Scientist: A phenylalanine, with its flat, greasy ring, stands out at this site on HigA, the Rhodospirillales antitoxin to HigB. The binder is a nanobody, numbered sequentially rather than by an antibody scheme.

Target: MDTCKADIADHVSTFIADVQREVDDWLAETGTAPTMFCKKAVNDPNLLRHIEQGRRRLTFAMAVRLRDYLAEQKHNTDGAGCRRIAQ

Starting binder: EVQLVESGGGLVQPGRSLTLSCAASGFTITYFLVGWYRQAPGKQRELVAAILLDSTIYADSVKGRFTISRDNAKNSIYLQMNSLRPEDTALYYCAIVSPDGYDPDDDDSNAYWGQGTQVTVSS

Predicted structure:
Amino acid sequence: MDTCKADIADHVSTFIADVQREVDDWLAETGTAPTMFCKKAVNDPNLLRHIEQGRRRLTFAMAVRLRDYLAEQKHNTDGAGCRRIAQ
Amino acid sequence: EVQLVESGGGLVQPGRSLTLSCAASGFTITYFLVGWYRQAPGKQRELVAAILLDSTIYADSVKGRFTISRDNAKNSIYLQMNSLRPEDTALYYCAIVSPDGYDPDDDDSNAYWGQGTQVTVSS
Repeated sequence: MDTCKADIADHVSTFIADVQREVDDWLAETGTAPTMFCKKAVNDPNLLRHIEQGRRRLTFAMAVRLRDYLAEQKHNTDGAGCRRIAQ
Repeated sequence: EVQLVESGGGLVQPGRSLTLSCAASGFTITYFLVGWYRQAPGKQRELVAAILLDSTIYADSVKGRFTISRDNAKNSIYLQMNSLRPEDTALYYCAIVSPDGYDPDDDDSNAYWGQGTQVTVSS
């Protein structure tokens, strides 16, 4: 039980960290305003700023919603993606 | 009445493949974190692979050999295990974690576990 608890908590923490990194990278790459992104994704425009300030932590539920919205946004911009020509 | 039914385990020779399945009923897995864990005799249970939406995580020991996937229409999770080795011998468990109401201090309320399916890799 305790071993299972530790494995799950570590796994969830890794997922949350990965989502946060992916969102930060995508916002930087696309120039998208973090407030607009967070408002659309979780109806909380200040979420990322508050996390950076140490005032909040990203919850598992919020990370899932951010990731789902991010995937939707990447799909919508798919045609603008850059792909190297293999030579 | 949440149920997880694992299947696909068995005895196979090294280098062969198996596909594990985990069929969920009583809930929809779309937004759940779902993973495969394994426990070898005398060892602690360890993560093998997990999937949430289109995000996947693998243990280093299985990268490139195992593939986790999800079929939302069938409400099922799969683990394709290729190039099996004797050290992959273990009881493999499907586990499902709800993001809603998740409490890192109370994992018993966060996860539902299957009974496990045995994979034995031996000559």

Colleague: All the structures and outcomes here are computed predictions, plausible but unconfirmed by measurement. Each variant is built on the best design so far, the reference, and compared with it.

Scientist: How does P104I rate: helps, hurts or neutral?

Colleague: It is predicted to hurt, so the start remains the reference. Isoleucine replaces a backbone-stiffening proline in CDR3, but neither design has a reliable placement on HigA, so contacts cannot explain the drop.

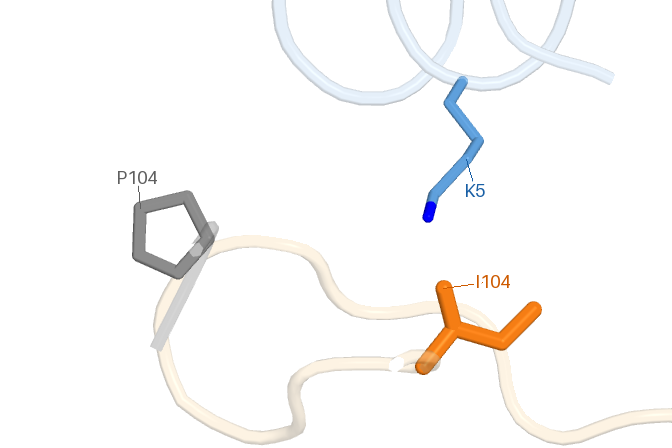
P104I near target Lys5, with the old binder laid onto the new pose, the old side chain gray, the new one orange and the target blue. Here and below, any dashes link polar atoms that lie close in one sampled model; the text follows the consensus of the predictions, so the two can differ.

Scientist: Does I51V with D100V bind more tightly or more loosely than the reference?

Colleague: More tightly, by prediction, and both mutations carry forward. The binder now has a defined placement, with Val100 in CDR3 grazing target Ala61 and Val51 in CDR2 making no lasting contact. Removing a charge beside a nonpolar residue may help, but neither mutation can be credited alone.

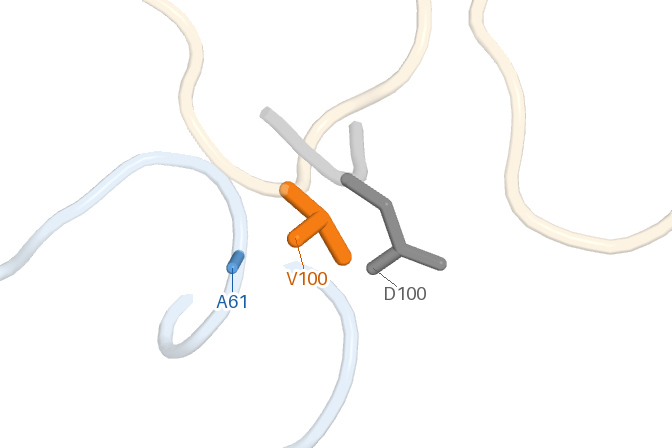
D100V beside target Ala61.

Scientist: Where does D105I land relative to the reference?

Colleague: Far below it in the predictions. Asp105 in CDR3 only brushes target Lys5, yet with isoleucine the placement becomes uncertain. An acid may suit that positive neighborhood, though so light a contact hardly explains so large a loss.

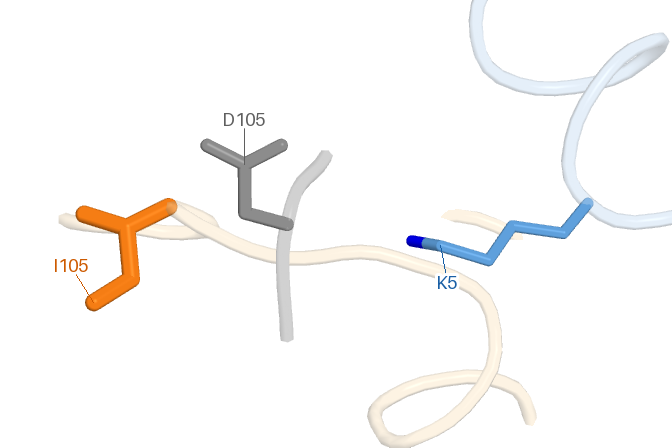
D105I near target Lys5, overlaid on the earlier design's pose.

Scientist: What's the binding verdict on L52I?

Colleague: Favorable: stronger predicted binding, and a new reference. Either side chain at this CDR2 position rests against target Phe15 and Phe60. Binder Leu33 gains contact with Phe60, while binder Arg45 loses a backbone hydrogen bond to target Thr3. Branching closer to the backbone may fit this aromatic patch better.

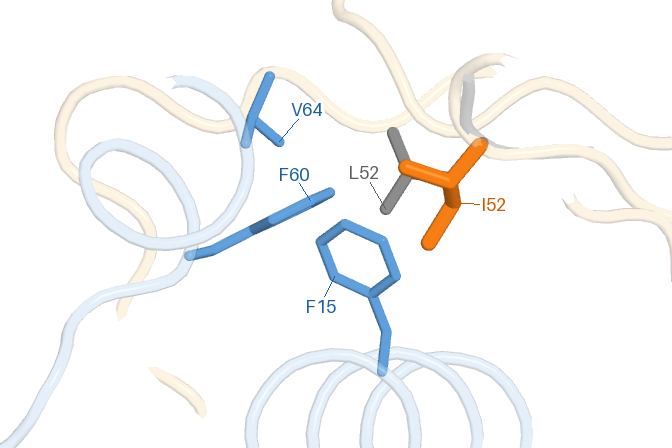
L52I with target Phe15, Phe60 and Val64.

Scientist: Would Y102T disrupt binding?

Colleague: Yes, predicted binding is badly disrupted. Tyr102 in CDR3 lies against target Val12 and Phe60, and the variant has no dependable placement. Threonine is probably too short to cover that hydrophobic surface.

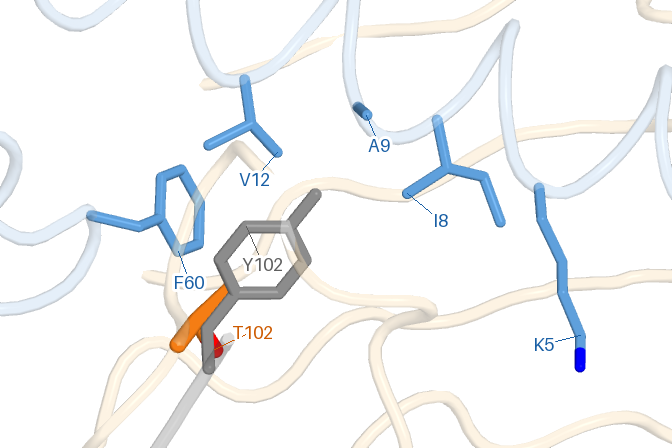
Y102T with target Ile8, Val12 and Phe60.

Scientist: In what direction, if any, would V97L with Y102R move binding?

Colleague: Sharply downward, as modelled. In the reference, CDR3's Val97 meets target Ile8 and its Tyr102 meets Val12 and Phe60, whereas the variant cannot be placed reliably. A charge on that nonpolar patch or crowding by leucine could be responsible.

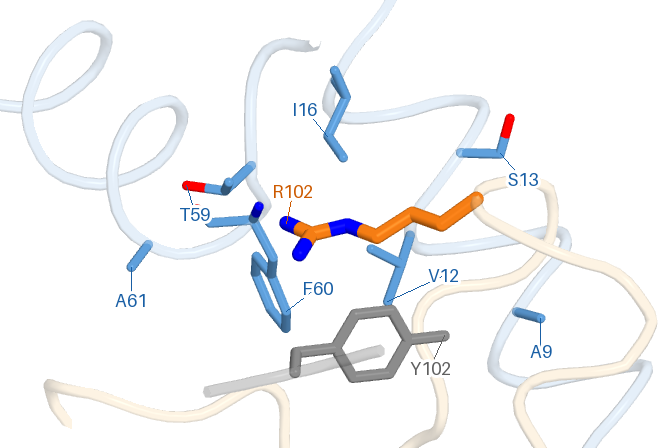
Y102R near target Val12 and Phe60, overlaid on the earlier design's pose.

Scientist: Rate P99I with D108Q: helps, hurts or neutral?

Colleague: It hurts greatly in the prediction. Within CDR3, Pro99 sits against target Phe60 and Ala61, and Asp108 skims target Lys5. The variant finds no clear orientation. Proline may both fit the surface and shape the loop, but the lost charge could also matter.

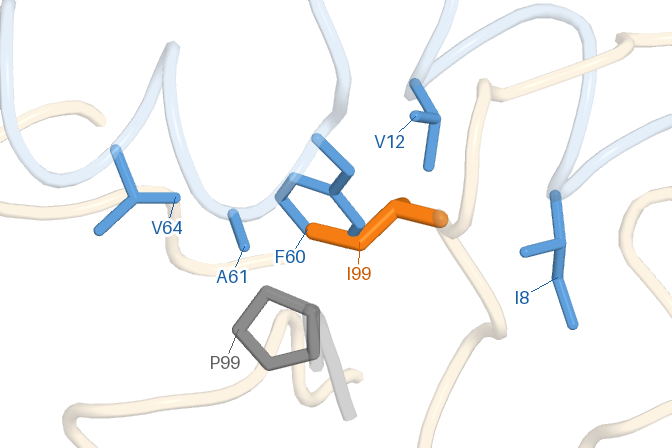
P99I near target Phe60 and Ala61, overlaid on the earlier design's pose.

Scientist: Is binding tighter or looser with L53W?

Colleague: Tighter, the model predicts, and this becomes the reference. Leu53 in CDR2 contacts target Val64 and Arg67, while tryptophan lies against Arg67 and Asp68. Binder Ser55 also gains hydrogen bonds to target His11. The broad indole ring probably suits arginine's long chain and flat, charged tip.

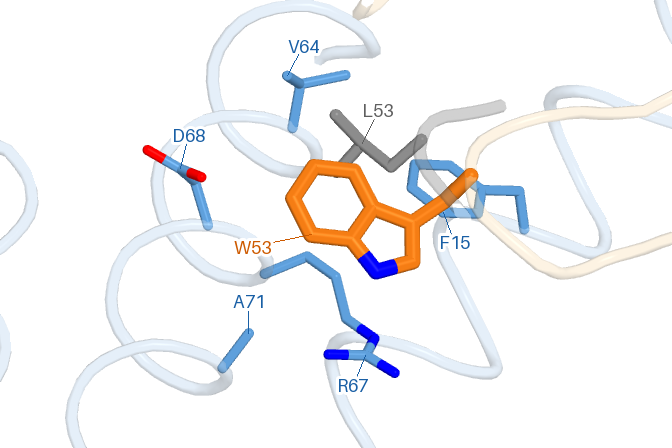
L53W with target Phe15, Val64, Arg67 and Asp68.

Scientist: Where does Y102R with D108S land?

Colleague: Far below the reference in predicted binding, with no trustworthy placement. Binder Tyr102 now touches target Ile8, Val12 and Phe60, while binder Asp108 has no persistent contact. That makes arginine on a hydrophobic patch the likelier cause, although its effect is not isolated.

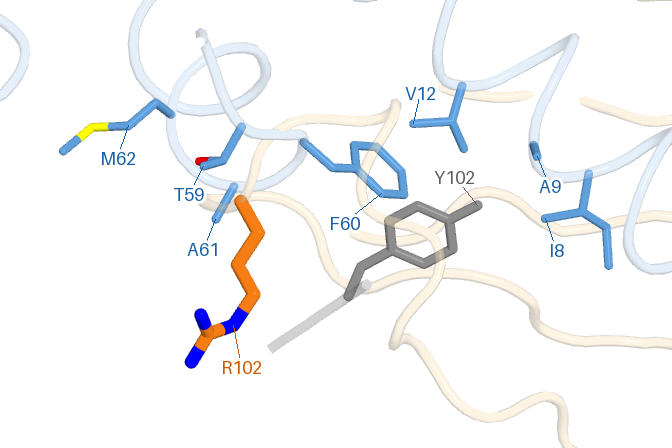
Y102R near target Ile8, Val12 and Phe60, overlaid on the earlier design's pose.

Scientist: What's the verdict on I57L with Y102D?

Colleague: Unfavorable: much weaker predicted binding. Ile57 in CDR2 leans on target His11, and binder Tyr102 covers the same nonpolar patch as before. The variant's position is unresolved. Burying aspartate there would be costly because it must shed water, though leucine may share the blame.

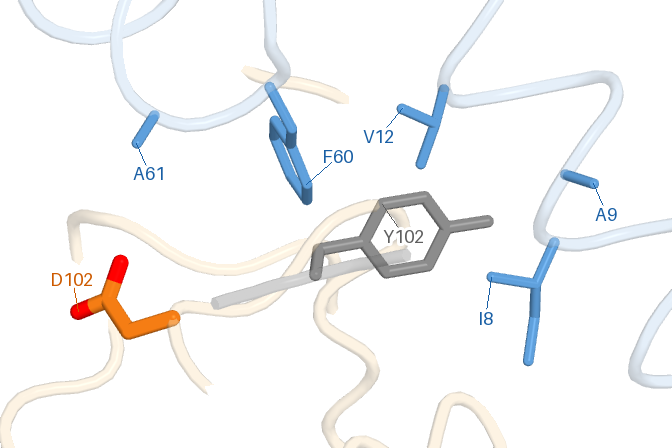
Y102D near target Ile8, Val12 and Phe60, overlaid on the earlier design's pose.

Scientist: Would I57F disrupt binding?

Colleague: Yes, binding is expected to weaken. Phenylalanine keeps isoleucine's contact with target His11, but binder Leu33 loses its own contact with that histidine. The rigid ring may disturb the neighboring fit.

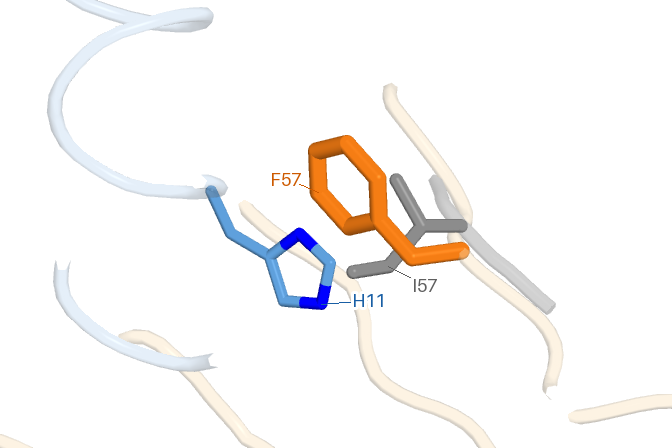
I57F beside target His11.

Scientist: Which way, if any, would L33W with Y102F move binding?

Colleague: Steeply downward in the model, leaving the placement uncertain. Leu33 in CDR1 nestles among target Ile8, His11 and Phe60, where tryptophan may be too bulky. Phenylalanine keeps the ring that binder Tyr102 presents to Ile8, Val12 and Phe60, but this pair cannot show whether the hydroxyl is dispensable.

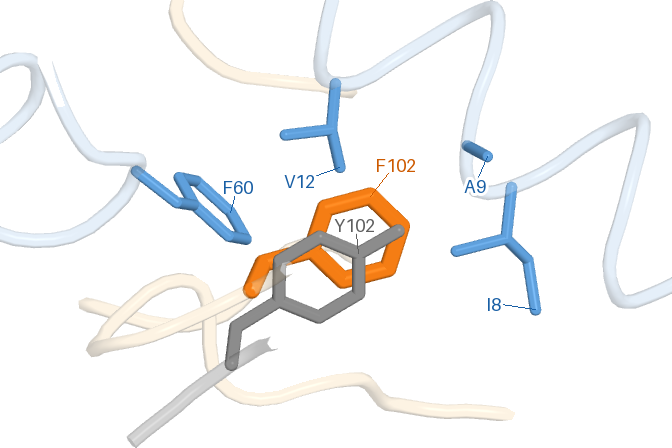
Y102F near target Ile8, Val12 and Phe60, overlaid on the earlier design's pose.

Scientist: Does P99W help, hurt or make no difference?

Colleague: It hurts predicted binding severely. Binder Pro99 fits against target Phe60, Ala61 and Val64, and tryptophan leaves no credible arrangement. Together with the earlier isoleucine variant, this single mutation suggests a need for proline's compact shape or constrained backbone.

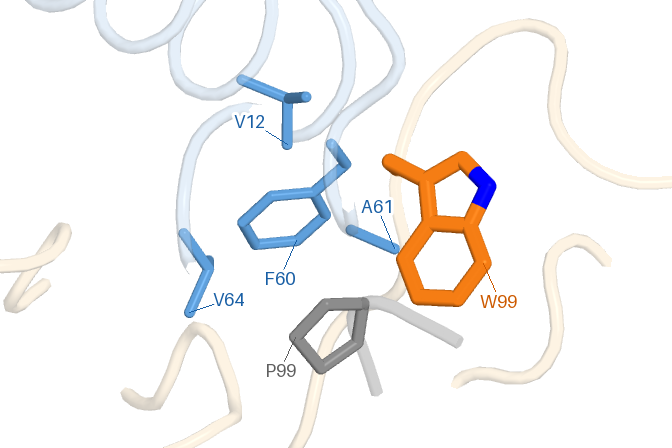
P99W near target Phe60, Ala61 and Val64, overlaid on the earlier design's pose.

Scientist: Does S98I with D105F bind more tightly or more loosely?

Colleague: Far more loosely, by prediction. In CDR3, Ser98 only grazes target Phe60, as Asp105 does target Lys5, yet the variant loses its defined placement. Those contacts explain little, although both variants that make position 105 hydrophobic fare very poorly.

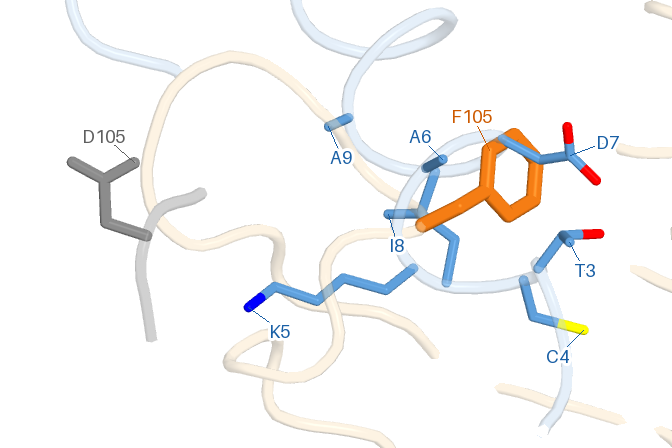
D105F near target Cys4, Lys5 and Ile8, overlaid on the earlier design's pose.

Scientist: Where does Y31I stand against the reference?

Colleague: Far below it, as computed. Tyr31 in CDR1 rests on target Val64 and Asp68 and hydrogen-bonds to that aspartate. With isoleucine, the model cannot settle on a placement. It offers neither ring nor hydroxyl, so hydrophobicity alone seems insufficient here.

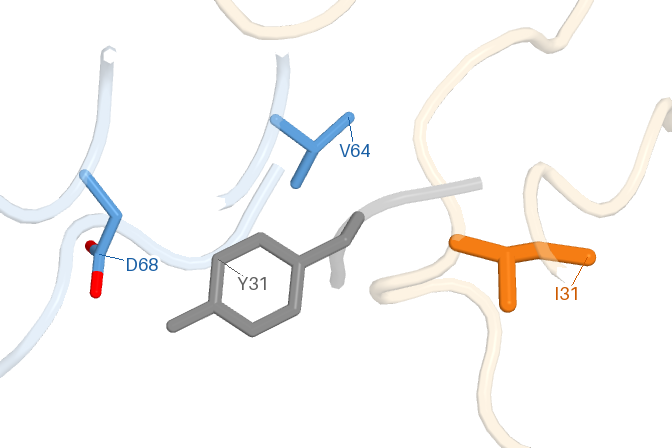
Y31I with target Val64 and Asp68.

Scientist: What's the binding verdict on S55N with I57R?

Colleague: Favorable: stronger predicted binding, and both CDR2 mutations join the reference. Asn55 keeps serine's hydrogen bonds to target His11 and also bonds to target Asp18. Binder Arg57 retains isoleucine's His11 contact, lies against target Asp10 in a salt bridge, and hydrogen-bonds to target Thr14. Binder Tyr102 loses touch with target Ile8. Matching this polar, acidic helix face probably outweighs that loss, though each mutation's share is unknown.

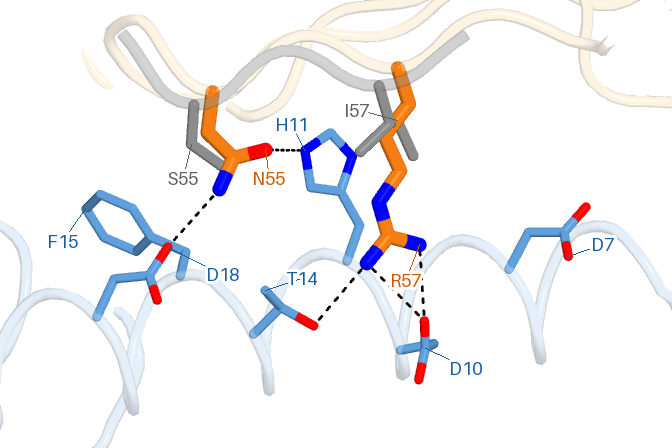
I57R and S55N with target Asp10, His11, Thr14 and Asp18.

Scientist: Would V97Q with D107S disrupt binding?

Colleague: Yes, severely, according to the prediction. In CDR3, Val97 contacts target Ile8 and Asp107 has a backbone hydrogen bond with target Lys5, while the variant has no secure placement. A polar amide may suit Ile8 poorly, and serine could alter the loop, but the effects cannot be separated.

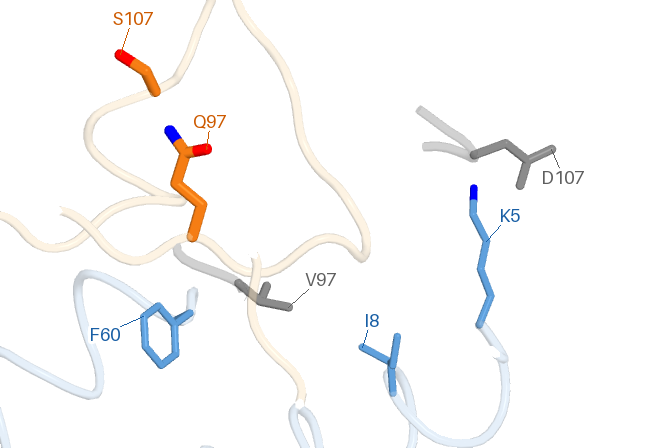
V97Q and D107S with target Lys5, Ile8 and Phe60.

Scientist: In what direction would R57Q with V97E move binding?

Colleague: Far downward in the model, with no reliable orientation. Glutamine cannot reproduce binder Arg57's salt bridge to target Asp10, and glutamate puts a charge where binder Val97 meets target Ile8. Either could account for the loss.

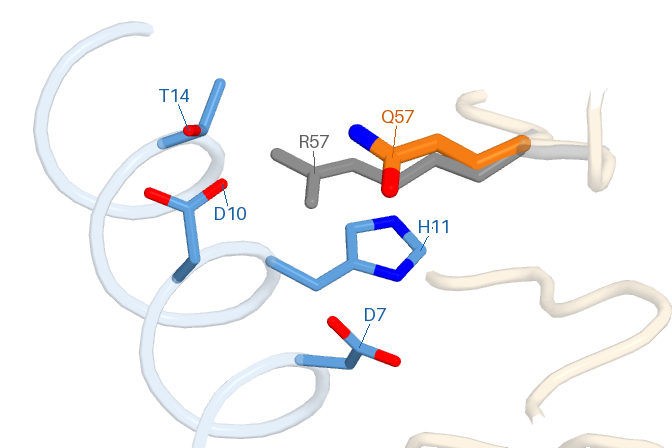
R57Q near target Asp10, His11 and Thr14, overlaid on the earlier design's pose.

Scientist: Which design is best overall?

Colleague: The one carrying I51V, L52I, L53W, S55N, I57R and D100V. It is predicted to bind far better than the start, with moderate confidence in the modelled interface.

Its sequence: EVQLVESGGGLVQPGRSLTLSCAASGFTITYFLVGWYRQAPGKQRELVAAVIWDNTRYADSVKGRFTISRDNAKNSIYLQMNSLRPEDTALYYCAIVSPVGYDPDDDDSNAYWGQGTQVTVSS

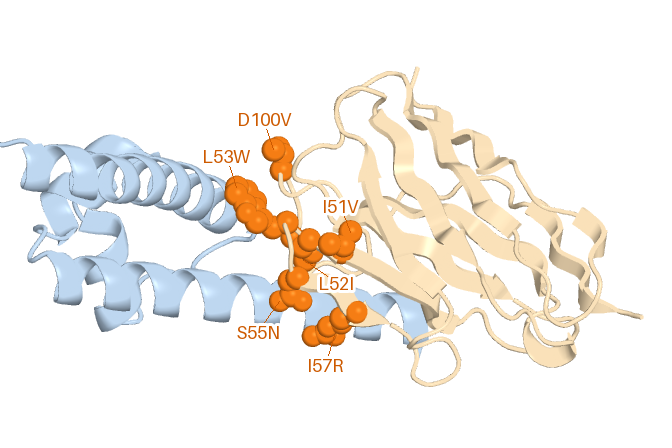
The whole final complex, with the target pale blue, the binder pale orange and side chains that differ from the start as orange spheres.

Scientist: What does this target want from a binder?

Colleague: The predictions favor a closely fitted hydrophobic center. Binder Leu33, Ile52, Pro99 and Tyr102 surround target Phe60, and binder Val97 covers target Ile8. That suggests modest aliphatic side chains at 33, 52 and 97, proline at 99 and tyrosine at 102. The binder's framework residues Tyr37, Arg45 and Trp113 also gather around target Cys4.

Around that center, they favor aromatic and polar partners. Binder Trp53 lies against target Phe15, Arg67 and Asp68, and binder Tyr31 hydrogen-bonds to Asp68. Binder Asn55 bonds to target His11 and Asp18. Salt bridges join binder Arg57 to target Asp10, binder Asp54 to target Arg67, and binder Asp105 to the target's own Arg57.

Single mutations argue against isoleucine at binder positions 31, 104 and 105, phenylalanine at 57, tryptophan at 99 and threonine at 102. Less certainly, since the evidence comes from paired mutations, the predictions also disfavor extra bulk at 33, larger or polar side chains at 97, and either charge at 102.